# Tuning an antibody interface against a Pseudomonas DUF2511 protein

The target is a DUF2511 domain-containing protein from Pseudomonas.

Target sequence: MKRMTLSIVVLAMLASGVCGAERKSLKVSSKDYGDDWPFTVASVDLLCFGPSPKALARTSDGTVYALSGSARSHAKDHGWSDGEDITKPNPTMPSIKMDYSDIVQRAQALCGDA

Starting antibody Fv, with VH and VL each numbered sequentially: VH: DVQLQESGPSLVKPSQTLSLTCSVTGDSIYISYLSWIRKFPGNRLEYMGYVNDRDETDYNPSLKSRISITRDTSKNQYYLDLNSVTTEDTATYYCANLNTLYWGQGTLVTVSA VL: DIVLTQSPATLSVTPGNSVSLSCRASQSVEQYLHWYQQKSHESPRLLIKAASTLVSGIPSRFSGSGSGTDFTLSINSVETEDFGMYFCQQGKGSVLTFGGGTKLEIK

Folding the sequences together gives this model.
């Protein structure tokens, strides 16, 4: 049975071709990263979308933020917010955002069968 | 390992456009801010600008009318174009990851008639 | 632009002795001051970030101190591999700028 409301597509996209809310997620928090924590919120759930893995973060209010460049380029199509909106200034150059490449890699691993 | 490698011509004539490529290779090569920096004879370093992973740019005002920094995500390549060069543009050109402050190996470009 | 002035321009030292290199900013850069080493035919290598944070993999004989406008890179017991150029760089201003460098050479 194909579950098709907007919520079904968002929550259970994997039903069959088979995406959805059951896909792997990983909670990460400022406690895990200390001073290297890049976000303005204390924790996020990492997610991954699609076979061209798009790294995402979900905040406690359910908002999904696009983290990787490819995710951010497609954010409008998927209703994702921009991950830079929740990213701290870089501690060595405050006019740019903090690096979160490790978090992107961890999120992308959720799509892989690795 | 991630490698940044600059490439392009080593000799450019005055009034031409200097065009360089920064190639990124290795595992997990996400770069959110890629910059170009040049080192003149006499060891003076100059920040030229960056492009980020949304194609937003920032340019040193001293170069704003002549510089363009672009990228091709399908090739993991970044490009520097500097128009209307003079002999004063002779320098070693580096690309650098602006978040990590990691620099490529550099390429010497000489501008000479 | 924020001007960074490094002194001395050249510093001659016998291996085993300690040295301090100065970087002074024309206006406060807070802690956003970074130190690089560059040897002949190599790219700059980050040593110290944010005034005093030693970069992973850099020998502990390197240290940084200062804030605002006055900064020091210290090398305790200089080794022969330490000879080369040293640059400071600020990340506070709208345009990143570099110091003119200090050449560290064998006495």
């Amino acid at each position: 049975m194909k579950r098709m409301t907007l919520s079904i597509v968002v929550l259970a996209m994997l039903a069959s071709g088979v995406c959805g809310a059951e896909r792997k997620s990983l909670k990460v928090s400022s406690k895990d990263y200390g001073d290297d924590w890049p976000f303005t919120v204390a924790s996020v759930d990492l997610l991954c979308f699609g076979p061209s893995p798009k790294a995402l973060a979900r905040t406690s209010d359910g908002t999904v933020y696009a983290l990787s460049g490819s995710a951010r380029s497609h954010a409008k199509d998927h209703g994702w917010s921009d991950g830079e909106d929740i990213t701290k200034p870089n501690p060595t150059m405050p006019s740019i955002k903090m690096d979160y490449s490790d978090i992107v890699q961890r999120a992308q691993a959720l799509c892989g069968d690795a | 390992d991630v490698q940044l490698q600059e490439s392009g011509p080593s000799l450019v004539k005055p009034s031409q456009t200097l065009s360089l490529t920064c190639s990124v290779t290795g595992d997990s090569i996400y770069i959110s801010y890629l910059s170009w920096i040049r080192k003149f004879p006499g060891n003076r370093l100059e920040y030229m600008g960056y492009v980020n992973d949304r194609d937003e740019t920032d340019y040193n005002p001293s170069l704003k009318s002549r510089i363009s920094i672009t990228r091709d995500t399908s090739k993991n390549q970044y490009y520097l174009d500097l128009n209307s060069v003079t002999t004063e543009d002779t320098a070693t050109y580096y690309c650098a990851n602006l978040n990590t402050l990691y620099w490529g190996q550099g390429t010497l470009v000489t501008v000479s008639a | 632009d924020i001007v960074l002035t490094q002194s001395p321009a050249t510093l001659s030292v016998t291996p085993g002795n300690s040295v301090s290199l100065s970087c002074r900013a024309s206006q406060s850069v807070e802690q956003y001051l970074h130190w690089y080493q560059q040897k002949s035919h190599e790219s700059p290598r980050l040593l110290i970030k944010a005034a005093s944070t030693l970069v992973s993999g850099i020998p502990s004989r390197f240290s940084g101190s200062g804030s605002g406008t006055d900064f020091t890179l210290s090398i305790n017991s200089v080794e022969t591999e330490d000879f080369g150029m040293y640059f400071c760089q600020q990340g506070k201003g709208s345009v990143l700028t570099f110091g003119g460098g200090t050449k560290l050479e064998i006495k």

Every structure here is predicted, and every outcome comes from comparing computed interfaces rather than from measurement.

## Trial 1: VH Ser28His/Leu98Tyr

VH Ser28 hydrogen-bonds to target Gln105, and VH Leu98 rests against target Met93 and Ile96. With both enlarged, the design ranks worse and is set aside.

The new residues keep the same partners, and VH Leu101 now reaches target Met93, but VH Tyr33 loses its hydrogen bond to target Glu84. The added bulk may displace neighboring side chains.

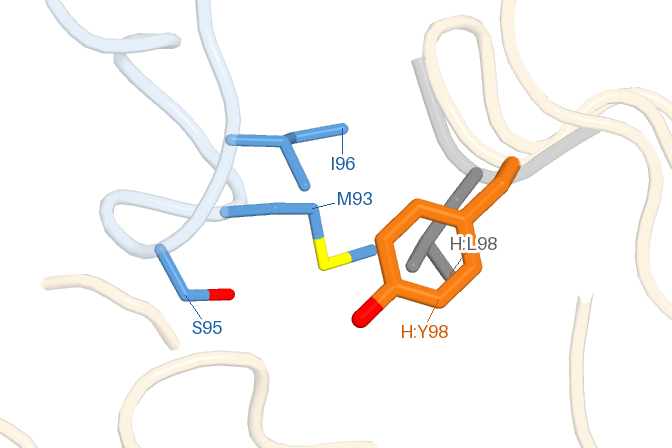
VH Leu98Tyr beside target Met93, Ser95 and Ile96, with the old side chain gray, the new one orange and the target blue. The close-ups each come from a single predicted structure, whose polar contacts are dashed; the text counts only contacts that most of the models share.

## Trial 2: VH Ser28Asp/Tyr33Asn/Tyr50Thr

VH Ser28 bonds to target Gln105, both tyrosines lie against target Ile96, and VH Tyr33 also bonds to target Glu84. The modelled interface deteriorates sharply.

No reliable pose emerges, so new contacts cannot be read. Small polar side chains probably cover a hydrophobic isoleucine less well than aromatic rings do.

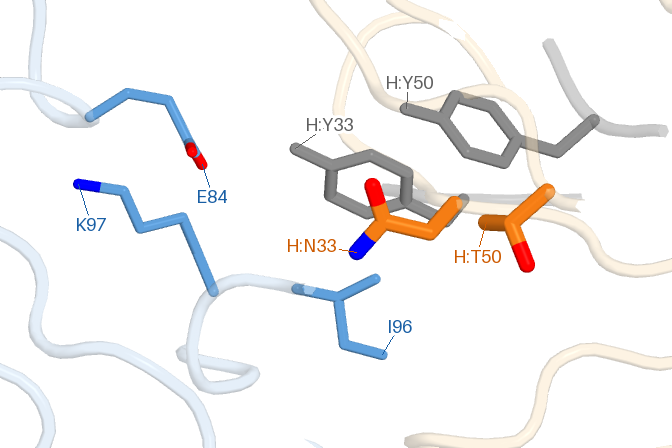
VH Tyr33Asn/Tyr50Thr with target Glu84, Ile96 and Lys97.

## Trial 3: VH Asp53Gly/VL Leu96Ile

VH Asp53 touches target Gly69 and forms a salt bridge with Arg72, close to the like-charged Glu84. VL Leu96 contacts target Met93. This pair ranks far worse.

VL Ile96 keeps that contact, but VH Gly53 has no stable partner and the pose shifts, breaking bonds to target Asp82 and Glu84. Glycine's flexibility may loosen CDR-H2.

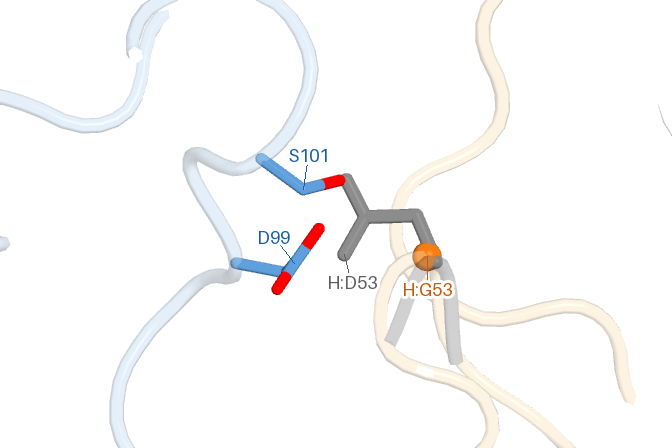
VH Asp53Gly in superposed binders, with target Asp99 and Ser101.

## Trial 4: VH Ser32Ala/VL Gly93Ser

Neither original residue, in CDR-H1 and CDR-L3 respectively, touches the target consistently. The modelled interface improves, and both mutations are carried forward.

VH Ala32 meets target Asp99, while VL Ser93 grazes target Met93 and Ser95. VH Tyr33 switches its hydrogen bond from target Glu84 to the Lys97 backbone, and VH Asn99 gains one to target Asn90. VH Arg54 leaves target Asp82 for Glu84. These small changes may let the loops settle more snugly, though their contributions cannot be separated.

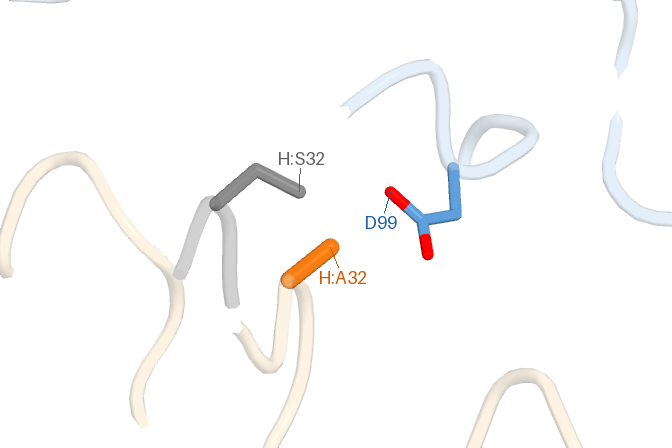
VH Ser32Ala next to target Asp99.

## Trial 5: VH Tyr33Glu/VL Leu96Ala

VH Tyr33 now lies along target Ile96 and Lys97 and bonds to the latter's backbone, while VL Leu96 covers target Met93. The variant ranks far worse than the best design so far.

Its placement on the target is uncertain. Both mutations strip away nonpolar surface, and the glutamate may also repel target Glu84.

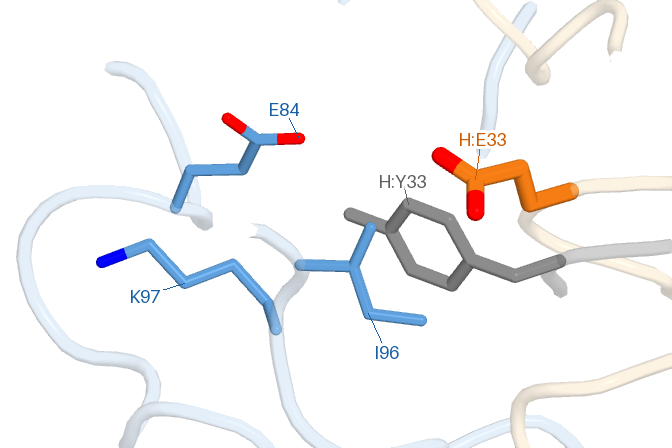
VH Tyr33Glu among target Glu84, Ile96 and Lys97.

## Trial 6: VH Arg54Met/VL Ser94Leu

VH Arg54 forms a salt bridge with target Glu84 but also presses against the positive Arg72. VL Ser94 skims target Met93 and Ser95. The ranking is essentially unchanged, and neither mutation is kept.

VH Met54 contacts target Gly69, Arg72 and Ser73, while VL Leu94 only brushes target Ser95. Relief of charge repulsion may offset the lost salt bridge and the contacts lost at VH Ala32, Tyr33 and Tyr50.

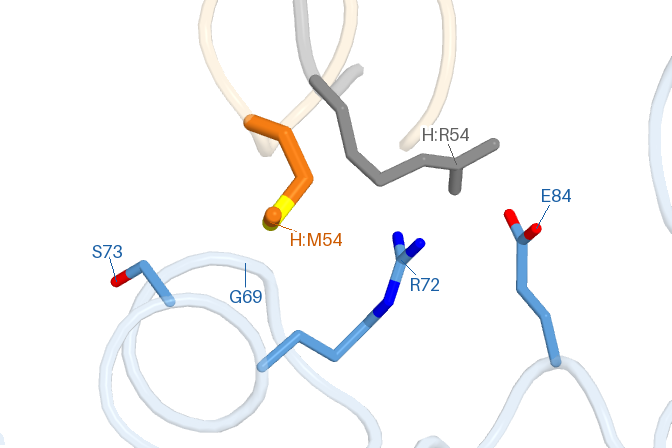
VH Arg54Met with target Gly69, Arg72, Ser73 and Glu84.

## Trial 7: VH Ile29Arg/Tyr30Thr

VH Ile29 has no regular target partner, and VH Tyr30 leans on target Ser101. Ranking better, this variant becomes the best design so far.

VH Arg29 takes over the contact with target Ser101, which VH Thr30 only grazes, and VH Arg54 regains its salt bridge to target Asp82. A positive side chain plausibly suits the area around target Asp99 and Asp102, although no salt bridge forms there in this model.

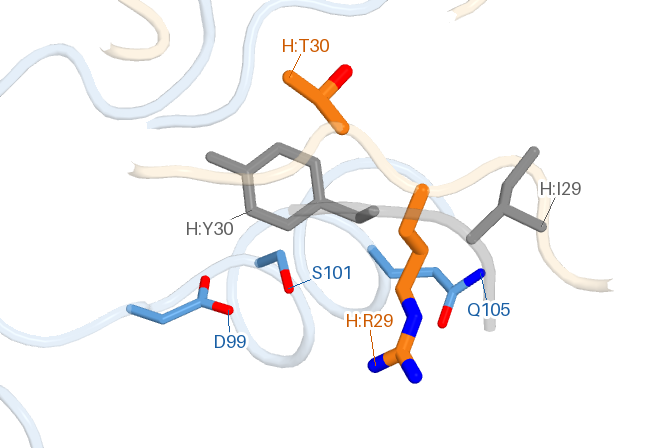
VH Ile29Arg/Tyr30Thr near target Asp99, Ser101 and Gln105.

## Trial 8: VH Ile31His/Asp53Ser/VL Glu30Gly

Of these residues, only VH Asp53 steadily engages the target, through a hydrogen bond from its backbone to target Arg72. A large deterioration of the modelled interface follows.

VH His31 and Ser53 make only glancing contact with target Asp99 and Arg72, respectively, and VL Gly30 makes none. CDR-H3 also loses packing against target Asn90 and Thr92, suggesting a disturbance beyond the mutated sites.

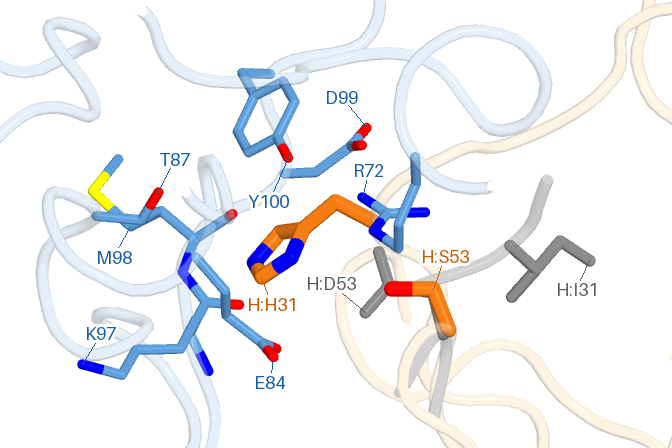
VH Ile31His/Asp53Ser in superposed binders, with target residues including Arg72, Glu84 and Asp99.

## Trial 9: VH Tyr50Pro/Leu101Ala/VL Tyr32Trp

All three residues touch one target loop: VH Tyr50 at Ile96, VH Leu101 at Thr92, and VL Tyr32 at Pro91, Thr92 and Pro94. The design ranks far worse.

The prediction finds no dependable pose. Proline could distort the backbone, alanine removes packing surface, and tryptophan may crowd the loop, so any of them could be responsible.

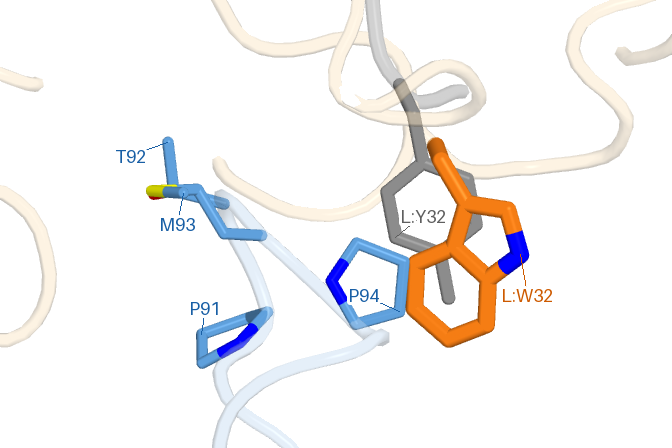
VL Tyr32Trp beside target Pro91, Thr92, Met93 and Pro94.

## Trial 10: VH Ile31His/Asp53Ser/VL Gln31Thr

The VH pair from trial 8 returns with a different VL mutation. VH Ile31 and VL Gln31 lack stable contacts, while the VH Asp53 backbone bonds to target Arg72. The modelled interface deteriorates.

VH His31 brushes target Asp99 and Ser101, VH Ser53 scarcely reaches target Arg72, and VL Thr31 finds no partner. A hydrogen bond seems to have been traded for marginal contacts.

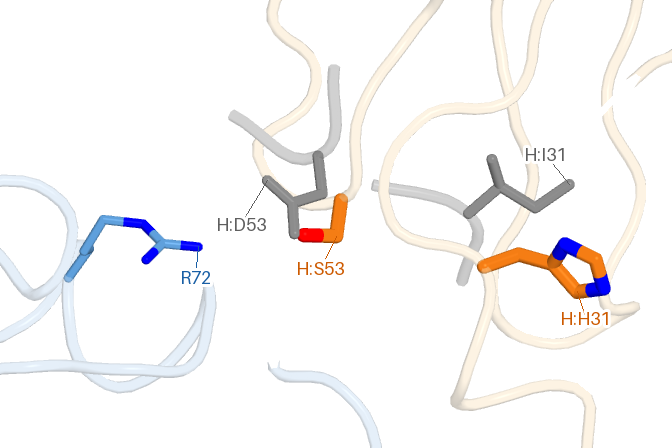
VH Ile31His/Asp53Ser with target Arg72.

## Trial 11: VH Asn99Ala/Thr100Ser

In CDR-H3, VH Asn99 hydrogen-bonds to target Asn90 and the Lys97 backbone, and also touches target Asp99. VH Thr100 has no lasting contact. The result ranks far worse.

VH Ala99 manages only a bond from its backbone to target Asn90, and VH Ala32, Tyr33 and Asp53 lose contacts too. Removing the amide, which can both donate and accept hydrogen bonds, is the likelier cause, though it is not tested alone.

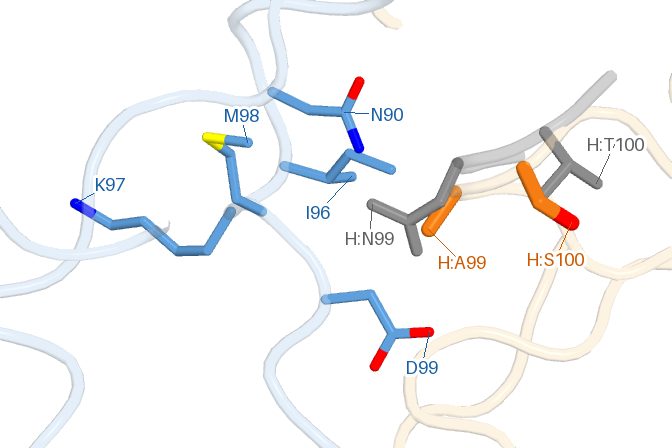
VH Asn99Ala/Thr100Ser with target Asn90 and Ile96 through Asp99.

## Trial 12: VH Ile31His/Leu34Arg/Asp53Ser

VH Ile31 and Leu34 have no consistent target partners, and the VH Asp53 backbone bonds to target Arg72. The modelled interface improves, so all three mutations join the best design so far.

VH His31 now hydrogen-bonds to the backbone of target Leu67 and nestles against Tyr100 and Ser101. The backbones of VH Thr30 and His31 both bond to target Ser101, VH Arg29 gains a salt bridge to target Asp99, and VH Ser53 preserves the bond to target Arg72.

VH Arg34 itself makes no stable target contact. Because the other two mutations rank worse in trials 8 and 10, it may help indirectly by reshaping CDR-H1, although those trials also carry VL changes.

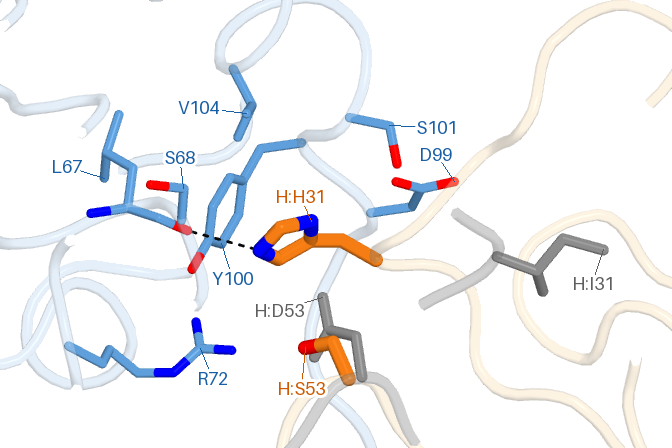
VH Ile31His/Asp53Ser in superposed binders, with target residues including Leu67, Arg72, Tyr100 and Ser101.

## Trial 13: VH Thr30Tyr/Leu98Val

VH Thr30 bonds through its backbone to target Ser101, and VH Leu98 sits against target Met93. Compared with the best design so far, this one ranks far worse.

VH Val98 retains target Met93 and adds a backbone bond to Thr92, but VH Tyr30 disengages. VH Arg29 and His31 lose their bonds to target Asp99 and Ser101, respectively. The original tyrosine may no longer fit the remodelled CDR-H1.

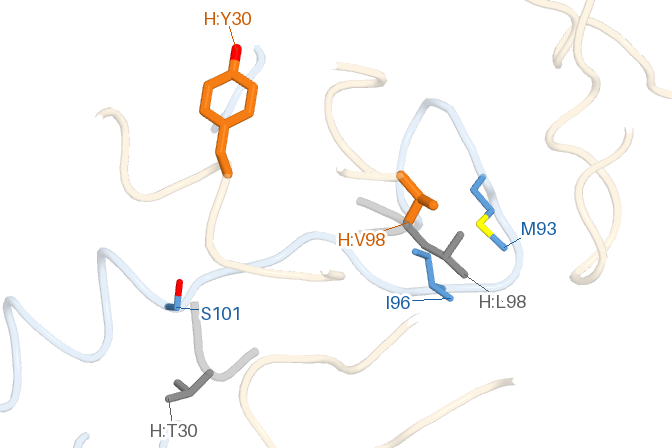
VH Thr30Tyr/Leu98Val with target Met93, Ile96 and Ser101.

## Trial 14: VH Leu98Glu/VL Ser94Asn

VH Leu98 contacts target Met93, while VL Ser94 lightly touches target Met93 and Ser95. The modelled interface deteriorates severely.

The pose is too uncertain to interpret. A likely problem is the cost of taking glutamate's charge out of water to place it against a nonpolar methionine.

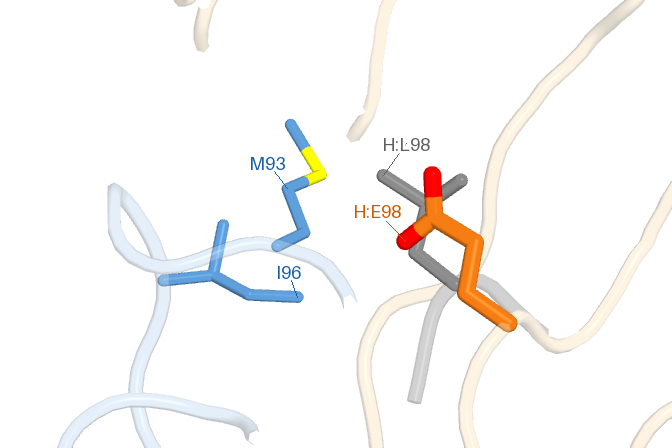
VH Leu98Glu overlaid on the earlier design's pose, with target Met93 and Ile96.

## Trial 15: VH Tyr50Thr/VL Lys49Arg

VH Tyr50 covers target Ile96, and the framework residue VL Lys49 meets target Thr92. Together, the mutations rank far worse.

VL Arg49 keeps its contact, but VH Thr50 has none. VH His31 gains a bond to target Glu84, while VH Arg29 loses its salt bridges to target Asp99 and Asp102. Loss of the aromatic ring is the more plausible cause, consistent with trials 2 and 9.

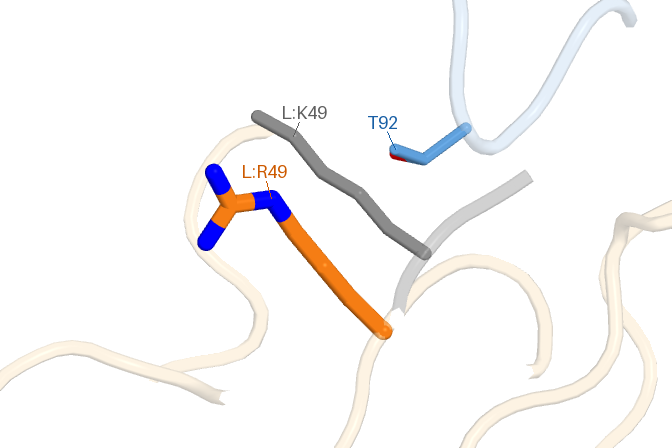
VL Lys49Arg beside target Thr92.

## Trial 16: VH Arg29Gln/His31Glu/Asn99Tyr

VH Arg29 pairs with target Asp99 and Asp102. VH His31 engages target Leu67, Tyr100 and Ser101, and VH Asn99 bonds to target Asn90 and Lys97. The modelled interface deteriorates greatly.

VH Gln29 merely rests on target Asp102, VH Tyr99 touches only target Asp99, and VH Glu31 has no stable partner. The missing salt bridges and hydrogen bonds, with added negative charge near an acidic patch, probably explain the drop.

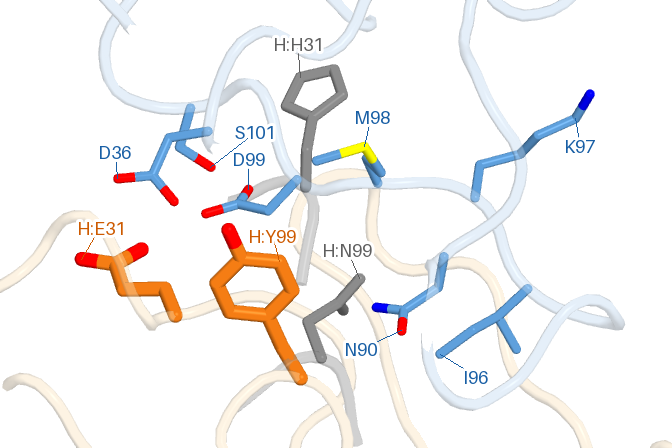
VH His31Glu/Asn99Tyr with target residues including Asn90, Lys97, Asp99 and Ser101.

## What this target wants from a binder

The overall best design comes from trial 12 and ranks far better than the start, with a confidently predicted interface. It carries VH Ile29Arg/Tyr30Thr/Ile31His/Ser32Ala/Leu34Arg/Asp53Ser and VL Gly93Ser.

Final sequence: VH: DVQLQESGPSLVKPSQTLSLTCSVTGDSRTHAYRSWIRKFPGNRLEYMGYVNSRDETDYNPSLKSRISITRDTSKNQYYLDLNSVTTEDTATYYCANLNTLYWGQGTLVTVSA VL: DIVLTQSPATLSVTPGNSVSLSCRASQSVEQYLHWYQQKSHESPRLLIKAASTLVSGIPSRFSGSGSGTDFTLSINSVETEDFGMYFCQQGKSSVLTFGGGTKLEIK

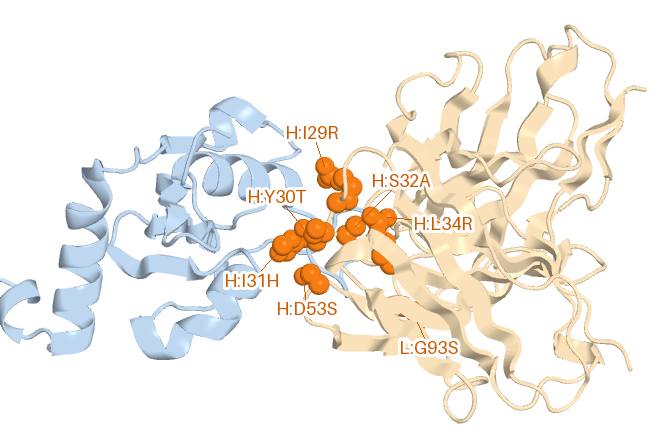
The final complex, with the target pale blue, the binder pale orange and side chains that differ from the start as orange spheres.

The predictions favor aromatic and aliphatic cover for the target loop from Asn90 to Lys97. VH Tyr33 and Tyr50 cover target Ile96, VH Leu98 and VL Leu96 meet target Met93, and VL Tyr32 lies against the loop's prolines. A compact amide, VH Asn99, supplies hydrogen bonds to both ends of this stretch.

Around target Asp99 to Asp102, they favor a positive VH Arg29, a modestly sized VH Thr30 and a hydrogen-bonding VH His31. That histidine engages fully only in designs that also carry VH Arg34.

The changes to avoid, by these predictions, are shrinking the VH tyrosines at 33 and 50, putting acidic residues against the hydrophobic loop or the acidic patch, placing glycine at VH 53, and replacing VH Asn99. Since every trial combines mutations, each single-position preference remains an inference.